Interviewer: The target is a lipoprotein SmpA/OmlA domain-containing protein from Nitrospiraceae.

Target sequence: MDEFEAGIGQLTQDDLIRQFGYPQRLKKLPTGSEVWDYEFLAGNSRCVGYRVYFDENRRSQRWEPQGCRSDR

Starting antibody Fv, with each chain numbered sequentially: VH: EVQLQESGPGLVKPSQSLSLTCTVTGYSISSDYFWNWLRQLPGNKLEWMGYINDFGVIRYNPSLKRRISITRDTSKNQFFLQLNSVTTEDTATYYCARERSSIMAGLDYWGQGTSVTVSS VL: DIQMTQTTSSLSASLGDRVTISCRASQDIYKFVNWYQQKPDGTVKLLIYYASNLYSGVPSRFSGSGSGTDYSLTISNLDQDDIATYFCQQHADVLQTFGGGTKLEIK

Predicted starting complex, target first:
Amino acid sequence: MDEFEAGIGQLTQDDLIRQFGYPQRLKKLPTGSEVWDYEFLAGNSRCVGYRVYFDENRRSQRWEPQGCRSDR
Amino acid sequence: EVQLQESGPGLVKPSQSLSLTCTVTGYSISSDYFWNWLRQLPGNKLEWMGYINDFGVIRYNPSLKRRISITRDTSKNQFFLQLNSVTTEDTATYYCARERSSIMAGLDYWGQGTSVTVSS
Amino acid sequence: DIQMTQTTSSLSASLGDRVTISCRASQDIYKFVNWYQQKPDGTVKLLIYYASNLYSGVPSRFSGSGSGTDYSLTISNLDQDDIATYFCQQHADVLQTFGGGTKLEIK
């Protein structure tokens, strides 16, 4: 999670896939922006979710907290 | 030329473990691809089982999660499938396949497949 | 889970024909769909990735299209080598899933 958060702003979509695997969900917002939802299990089995936003060059820009789906 | 080849026993008894090896030639499994296991069940049902990549990222199909293990030996350029506690429902043709670590992904090289029957 | 449906399980066509194989997703998959050819001997090849991109070495008579939940593979000028089962696959989430396949026969 710290490694993931530190990578946002630097890593591209391909870098994220290679280092963290495919996101749980890939979506395109009505604005045309592409967002990726990542979910990770913390050491206590608590789920931490991230929604990652990308620029036009497929580089990560920022993230925001995202609720995890409980069906995992 | 990249080639993948599955190997392992073709017959496994119920409750035992199924172990398969994928041997890769022409490309290093330490490079930037996902290395996948898939199977084809009766009725043309293709099922993704899981993958491992060069960063050691591992993902499993949730339906298999408690029974499956994927590992690799980079010195032999091989990756492995272990499926525990098999039943006759695990009878299938098993494939290994390469997938680019990219949004423009696809399973671009497949092994020939190996038939595994689970029977008493 | 995202379900991929190929409602046509088999079809017959003649040499030189154009055929279209359909695949429908249970939710929007944003063109994250690939198409595969499985020959009768079990050999599998990637044909199309990201809905419409032709994989290297694949004949240009193969094409893919679609958006949202509806995708298709078109094979023009059918050849004897096109006898195969065709699968769509989504990778819009971590659990990759496949359609049930469409078997193409040349009559």

Designer: The structures and binding effects, however plausible, are all computed rather than measured.

Interviewer: How would you classify light-chain Phe32 to Tyr, in CDR-L1?

Designer: As strongly affinity-enhancing in the prediction, so it becomes the working design. Phe32 packs against the target's Leu26. Tyrosine keeps that contact, packs against Glu34 too, and hydrogen-bonds to Glu34 and Arg58. The added hydroxyl probably suits this polar patch, outweighing two backbone hydrogen bonds lost elsewhere.

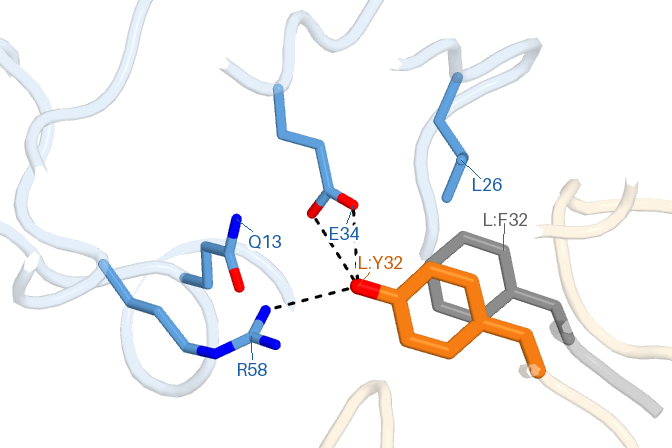
Light-chain Phe32 to Tyr, with the old side chain gray, the new one orange, and the target's Leu26, Glu34 and Arg58 blue. These views use one predicted model apiece and draw its polar contacts as dashes; the text follows the consensus of the predictions, so the two can differ.

Interviewer: Does heavy-chain Arg100 to Val, in CDR-H3, enhance binding?

Designer: No, it reduces predicted binding. Arginine only grazes the target's Asp14 and Tyr22, and valine grazes just Tyr22. Losing a positive charge near Asp14 may matter, but such faint contacts explain little.

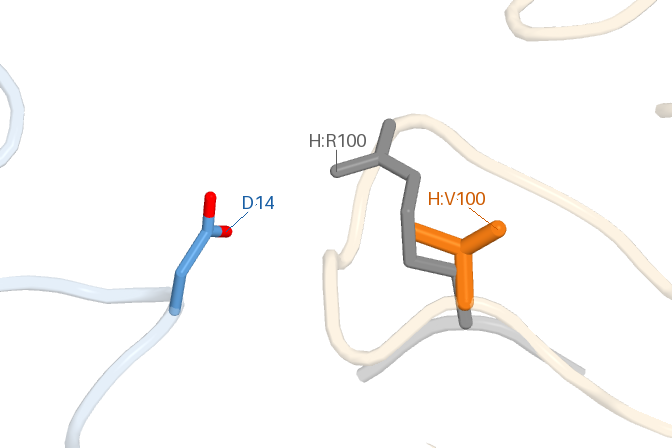
Heavy-chain Arg100 to Val, beside the target's Asp14.

Interviewer: Would heavy-chain Ser101 to Tyr bind better or worse than the working design?

Designer: Neither; it is predicted to be about the same and is not kept. Both residues lie against the target's Arg18. The ring finds no new partner, while neighboring heavy-chain Ser102 loses its hydrogen bond to the target's Asp14.

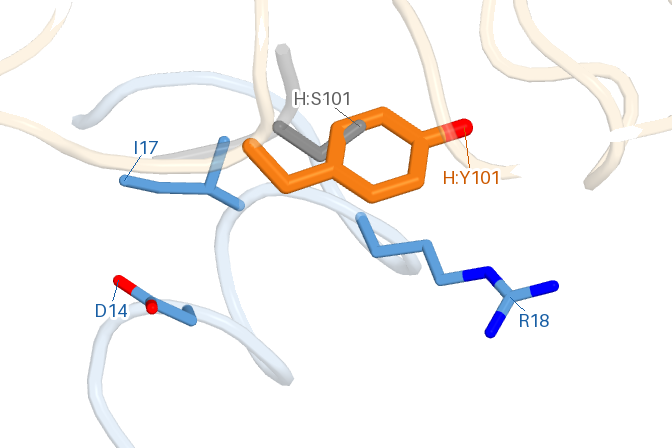
Heavy-chain Ser101 to Tyr, near the target's Asp14, Ile17 and Arg18.

Interviewer: How would binding shift with heavy-chain Ile103 to Ser plus light-chain Asp93 to Glu?

Designer: It is expected to weaken sharply. Ile103, in CDR-H3, nestles against the target's Ile17, Tyr22, Leu26 and Trp36. Serine retains only the Trp36 packing, with a backbone hydrogen bond to Asp14. Either acid at light-chain 93 merely brushes the target. I suspect the lost hydrophobic contact, though the pairing prevents certainty.

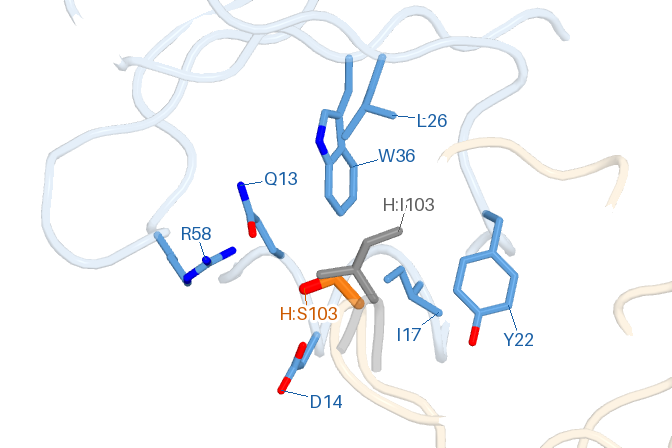
Heavy-chain Ile103 to Ser, among the target's Ile17, Tyr22, Leu26 and Trp36.

Interviewer: Where would you place heavy-chain Asp32 to Glu, in CDR-H1?

Designer: As neutral in the prediction, so Asp stays. Both acids touch the target's Arg18 and form a salt bridge with it. That flexible partner can apparently accommodate either length.

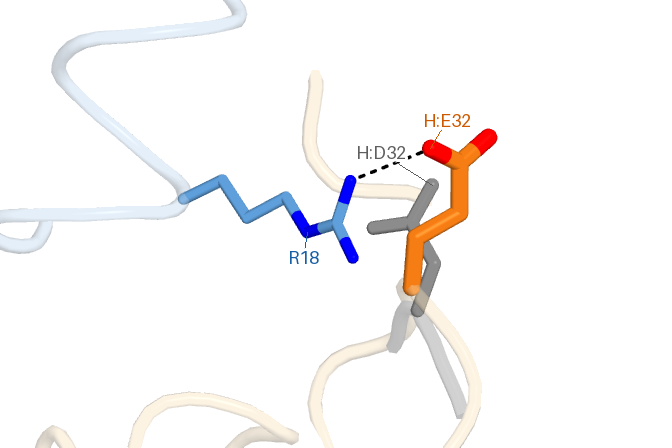
Heavy-chain Asp32 to Glu, beside the target's Arg18.

Interviewer: Does light-chain Tyr30 to Asp improve binding?

Designer: No, predicted binding falls steeply. The CDR-L1 tyrosine lies across the target's Leu26, Lys27 and Lys28. Aspartate trades that packing for a salt bridge to Lys28 and brings negative charge close to Glu34. The ion pair probably cannot offset the lost surface and the repulsion.

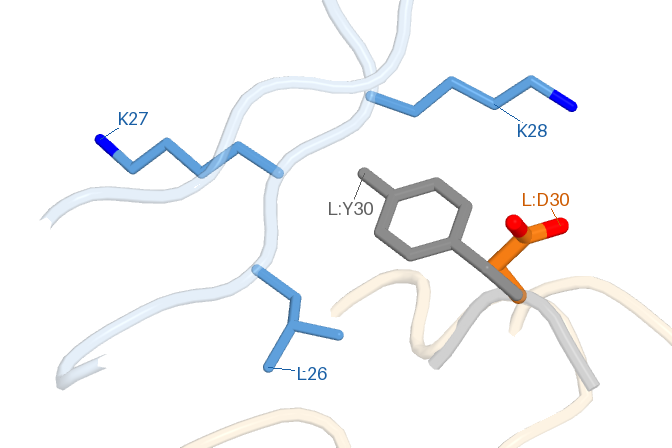
Light-chain Tyr30 to Asp, alongside the target's Leu26, Lys27 and Lys28.

Interviewer: Is a mutant with heavy-chain Glu99 to Asp and light-chain Val94 to Lys better or worse?

Designer: Far worse than the working design, as modelled. Glu99, in CDR-H3, hydrogen-bonds to the target's Tyr22, which the shorter aspartate scarcely reaches. Val94, in CDR-L3, packs against the target's Gln24 and forms a backbone hydrogen bond with Pro23, and lysine loses both. Either substitution could be responsible.

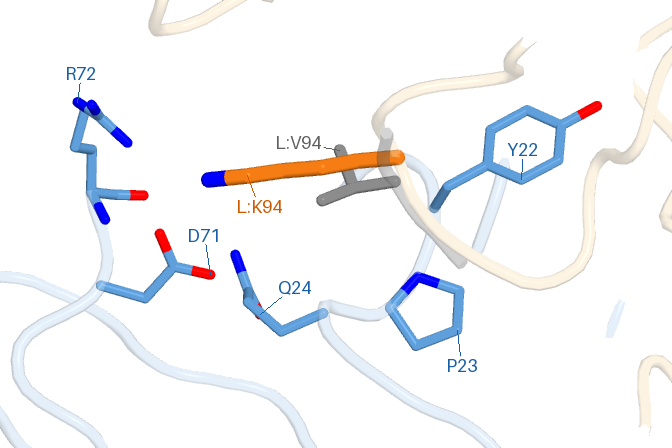
Light-chain Val94 to Lys, near the target's Pro23, Gln24 and Asp71.

Interviewer: What would heavy-chain Asp54 to Asn together with heavy-chain Ile103 to Ser do?

Designer: Predicted binding would weaken greatly. Asparagine lacks the charge for the salt bridge between Asp54, in CDR-H2, and the target's Arg18, while serine again removes isoleucine's hydrophobic bulk. The mutant has no reliable modelled placement, so its contacts are unknown and I cannot divide the blame.

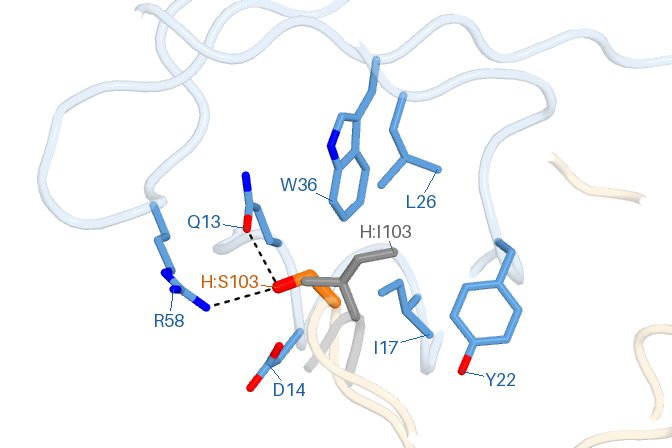
Heavy-chain Ile103 to Ser, with the target's Ile17, Tyr22, Leu26 and Trp36.

Interviewer: How would you classify heavy-chain Val57 to Met, in CDR-H2?

Designer: As strongly affinity-reducing in the prediction. Both side chains rest on the target's Phe20, so the contacts offer little explanation. A long, flexible methionine may fit this loop less well than compact valine.

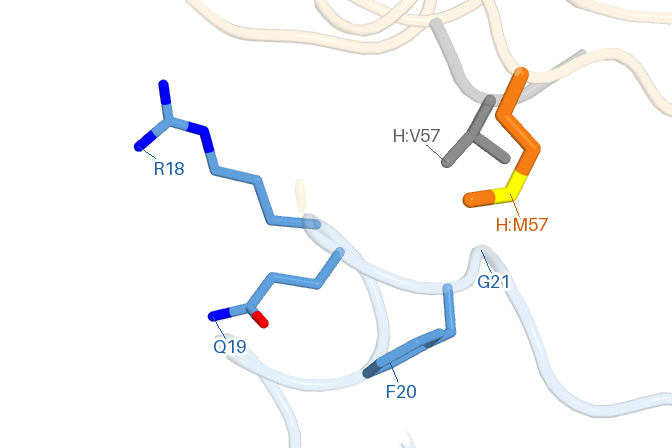
Heavy-chain Val57 to Met, near the target's Gln19, Phe20 and Gly21.

Interviewer: Does combining heavy-chain Asp54 to Trp with heavy-chain Phe55 to Leu enhance binding?

Designer: No, it greatly reduces computed binding. In the working design, Asp54 pairs with the target's Arg18, and Phe55 covers Arg18 and Gln19. Tryptophan replaces the charge with bulk, and leucine removes a ring. No dependable bound structure emerges, and this mutant alone cannot separate their effects.

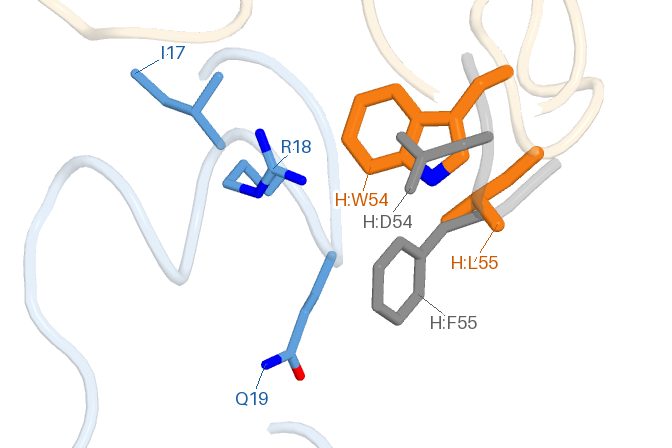
Heavy-chain Asp54 to Trp and Phe55 to Leu, near the target's Ile17, Arg18 and Gln19.

Interviewer: Would heavy-chain Asp32 to Asn with light-chain Tyr30 to Phe bind better or worse?

Designer: About the same, by prediction, so neither is adopted. Asparagine replaces the salt bridge to the target's Arg18 with a hydrogen bond, and phenylalanine preserves the packing on Leu26, Lys27 and Lys28. Both the charge and the hydroxyl seem dispensable here.

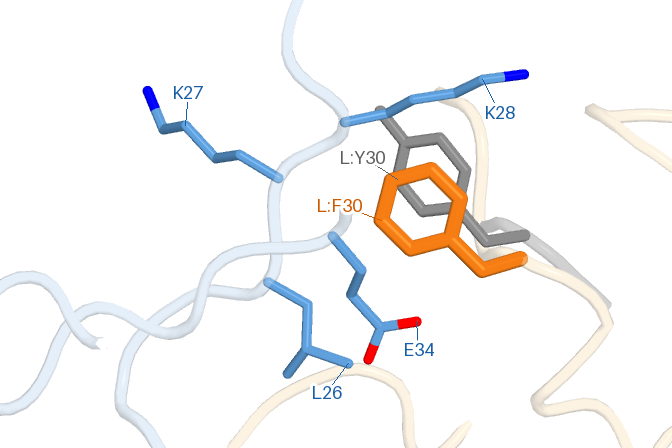
Light-chain Tyr30 to Phe, beside the target's Leu26, Lys27, Lys28 and Glu34.

Interviewer: How would binding respond to light-chain Tyr50 to Asp plus light-chain Ala92 to Phe?

Designer: It is expected to weaken considerably. Tyr50, in CDR-L2, hydrogen-bonds to the target's Arg58, and Ala92, in CDR-L3, just skims Leu26. Aspartate might fall short, or phenylalanine might crowd the interface, but the mutant's position on the target is too uncertain to tell.

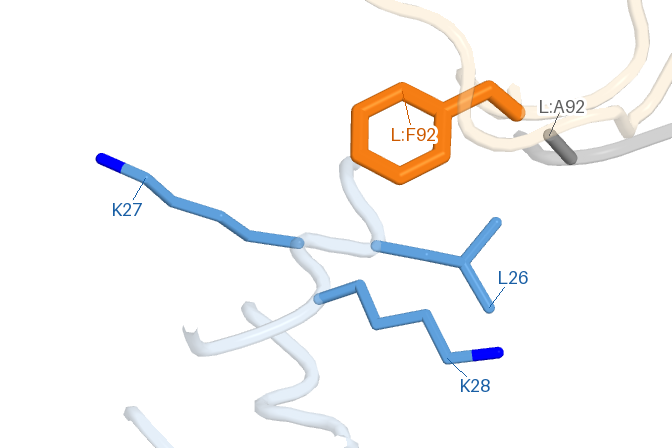
Light-chain Ala92 to Phe, near the target's Leu26, Lys27 and Lys28.

Interviewer: Which category fits heavy-chain Asn53 to Tyr, in CDR-H2?

Designer: Affinity-reducing, in the prediction. Asparagine hydrogen-bonds to the backbone of the target's Arg18, whereas tyrosine only leans on that residue. Heavy-chain Asp54 also loses its salt bridge, and heavy-chain Asp32 and Phe55 their packing on Arg18. The ring seems to disrupt the whole cluster.

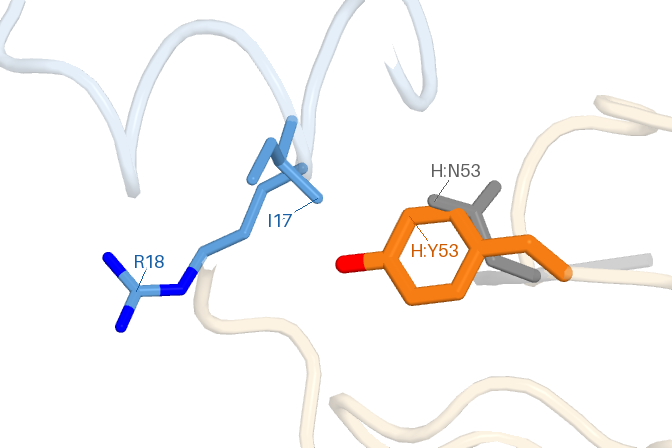
Heavy-chain Asn53 to Tyr, beside the target's Ile17 and Arg18.

Interviewer: Does heavy-chain Tyr51 to Asp strengthen binding?

Designer: No, predicted binding drops sharply. This CDR-H2 tyrosine packs against the target's Tyr22 and hydrogen-bonds to its backbone. A short, charged aspartate is unlikely to do both jobs, although there is no trustworthy model of the complex to check.

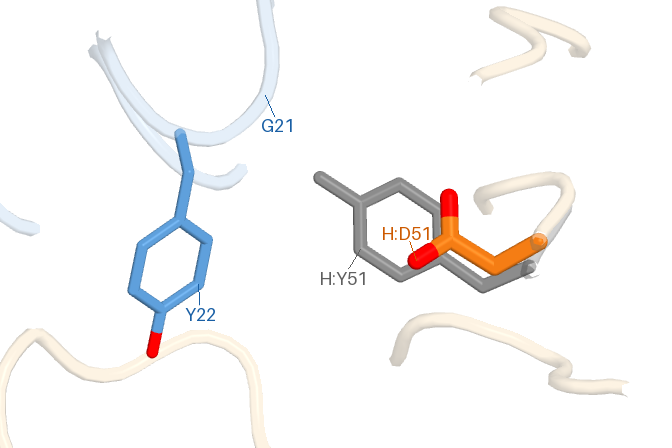
Heavy-chain Tyr51 to Asp, near the target's Gly21 and Tyr22.

Interviewer: Would heavy-chain Val57 to Gly bind better or worse than the working design?

Designer: Much worse, as computed. Valine touches the target's Phe20, while glycine makes no lasting contact and may loosen the loop. Since methionine also fares poorly, valine's compact, branched shape may matter more than the contact itself.

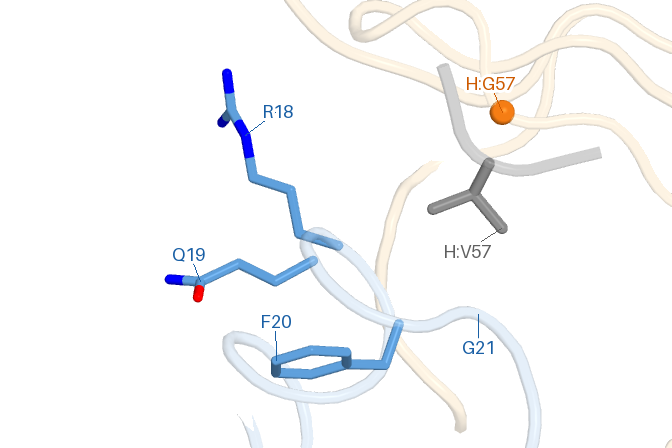
Heavy-chain Val57 to Gly, near the target's Gln19, Phe20 and Gly21.

Interviewer: How would binding shift with heavy-chain Phe55 to Leu alone?

Designer: It is predicted to strengthen, and this mutant becomes the working design. Leucine packs against the target's Arg18 and Gln19, as phenylalanine does. Heavy-chain Lys65, in the framework, gains a salt bridge to the target's Asp71, while heavy-chain Val57 slips off Phe20. The local contacts don't explain the gain, but it points to Trp54 as the likely problem in the earlier pair.

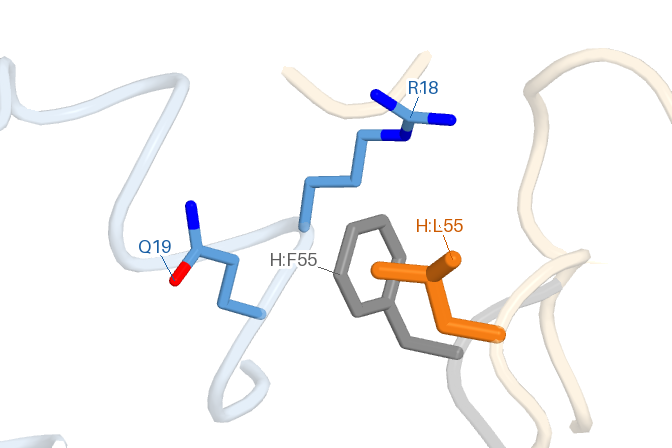
Heavy-chain Phe55 to Leu, beside the target's Arg18 and Gln19.

Interviewer: How would you classify heavy-chain Phe34 to Leu with light-chain Tyr30 to Leu?

Designer: As neutral in the prediction, so both aromatics stay. Heavy-chain Phe34, in CDR-H1, touches the target's Ile17, Arg18 and Tyr22, and leucine keeps only Tyr22. Light-chain Leu30 holds the target's Lys27 and Lys28 and exchanges Leu26 for Glu34. New contacts elsewhere, including a hydrogen bond from light-chain His91 to the target's Tyr22, may compensate.

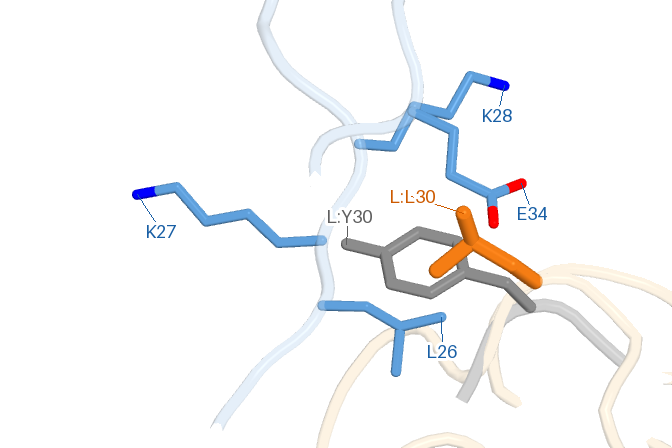
Light-chain Tyr30 to Leu, alongside the target's Leu26, Lys27, Lys28 and Glu34.

Interviewer: Does heavy-chain Ala105 to Arg with light-chain Val94 to Asn enhance binding?

Designer: Yes, it enhances predicted binding, and both are carried forward. Ala105, in CDR-H3, has no stable contact, whereas arginine reaches the target's Tyr22 and packs against it. Val94 touches the target's Tyr22 and bonds backbone to backbone with Pro23; asparagine moves both packing and bond to Gln24. Light-chain Ala92 regains a backbone bond with the target's Leu26, though heavy-chain Glu99 loses its bond to Tyr22. Neither substitution can be credited alone.

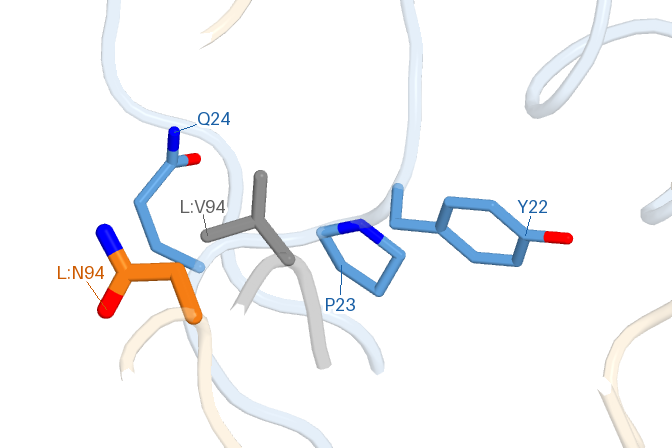
Light-chain Val94 to Asn, near the target's Tyr22, Pro23 and Gln24.

Interviewer: Which design is best overall?

Designer: That last mutant, predicted to bind far better than the start, with a confidently modelled interface. It carries light-chain Phe32 to Tyr and Val94 to Asn, and heavy-chain Phe55 to Leu and Ala105 to Arg.

Its sequence is: VH: EVQLQESGPGLVKPSQSLSLTCTVTGYSISSDYFWNWLRQLPGNKLEWMGYINDLGVIRYNPSLKRRISITRDTSKNQFFLQLNSVTTEDTATYYCARERSSIMRGLDYWGQGTSVTVSS VL: DIQMTQTTSSLSASLGDRVTISCRASQDIYKYVNWYQQKPDGTVKLLIYYASNLYSGVPSRFSGSGSGTDYSLTISNLDQDDIATYFCQQHADNLQTFGGGTKLEIK

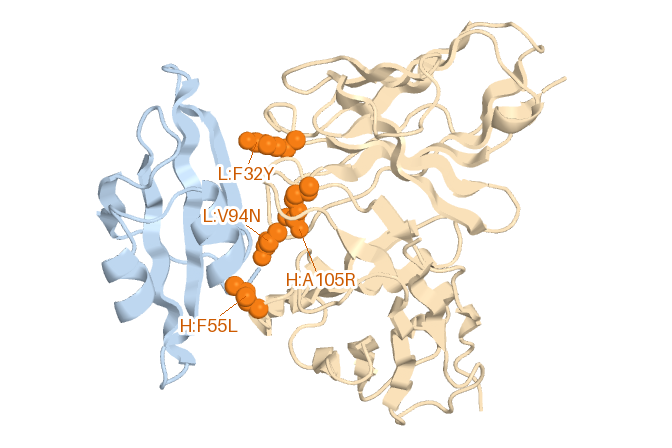
The final complex, with the target pale blue, the antibody pale orange, and side chains that differ from the start as orange spheres.

Interviewer: What does this target want from a binder?

Designer: Around the target's Ile17, Tyr22 and Trp36, the predictions favor substantial side chains: tyrosine at heavy-chain 51 and probably hydrophobic isoleucine at heavy-chain 103. Near the target's Arg18 and Phe20, they favor a heavy-chain loop with hydrogen-bonding Asn53, probably an acid at 54, leucine at 55 and compact valine at 57.

Along the target's strand from Gln24 to Lys28, they favor backbone hydrogen bonds from CDR-L3, an aromatic or leucine at light-chain 30, and tyrosine at light-chain 32 to reach the target's Glu34. Heavy-chain Arg105 and light-chain Asn94 are favored as a pair.

Heavy-chain 32 and 101 look tolerant. The predictions argue against aspartate at light-chain 30 or heavy-chain 51, a bulky ring at heavy-chain 53, methionine or glycine at heavy-chain 57, and valine in place of heavy-chain Arg100.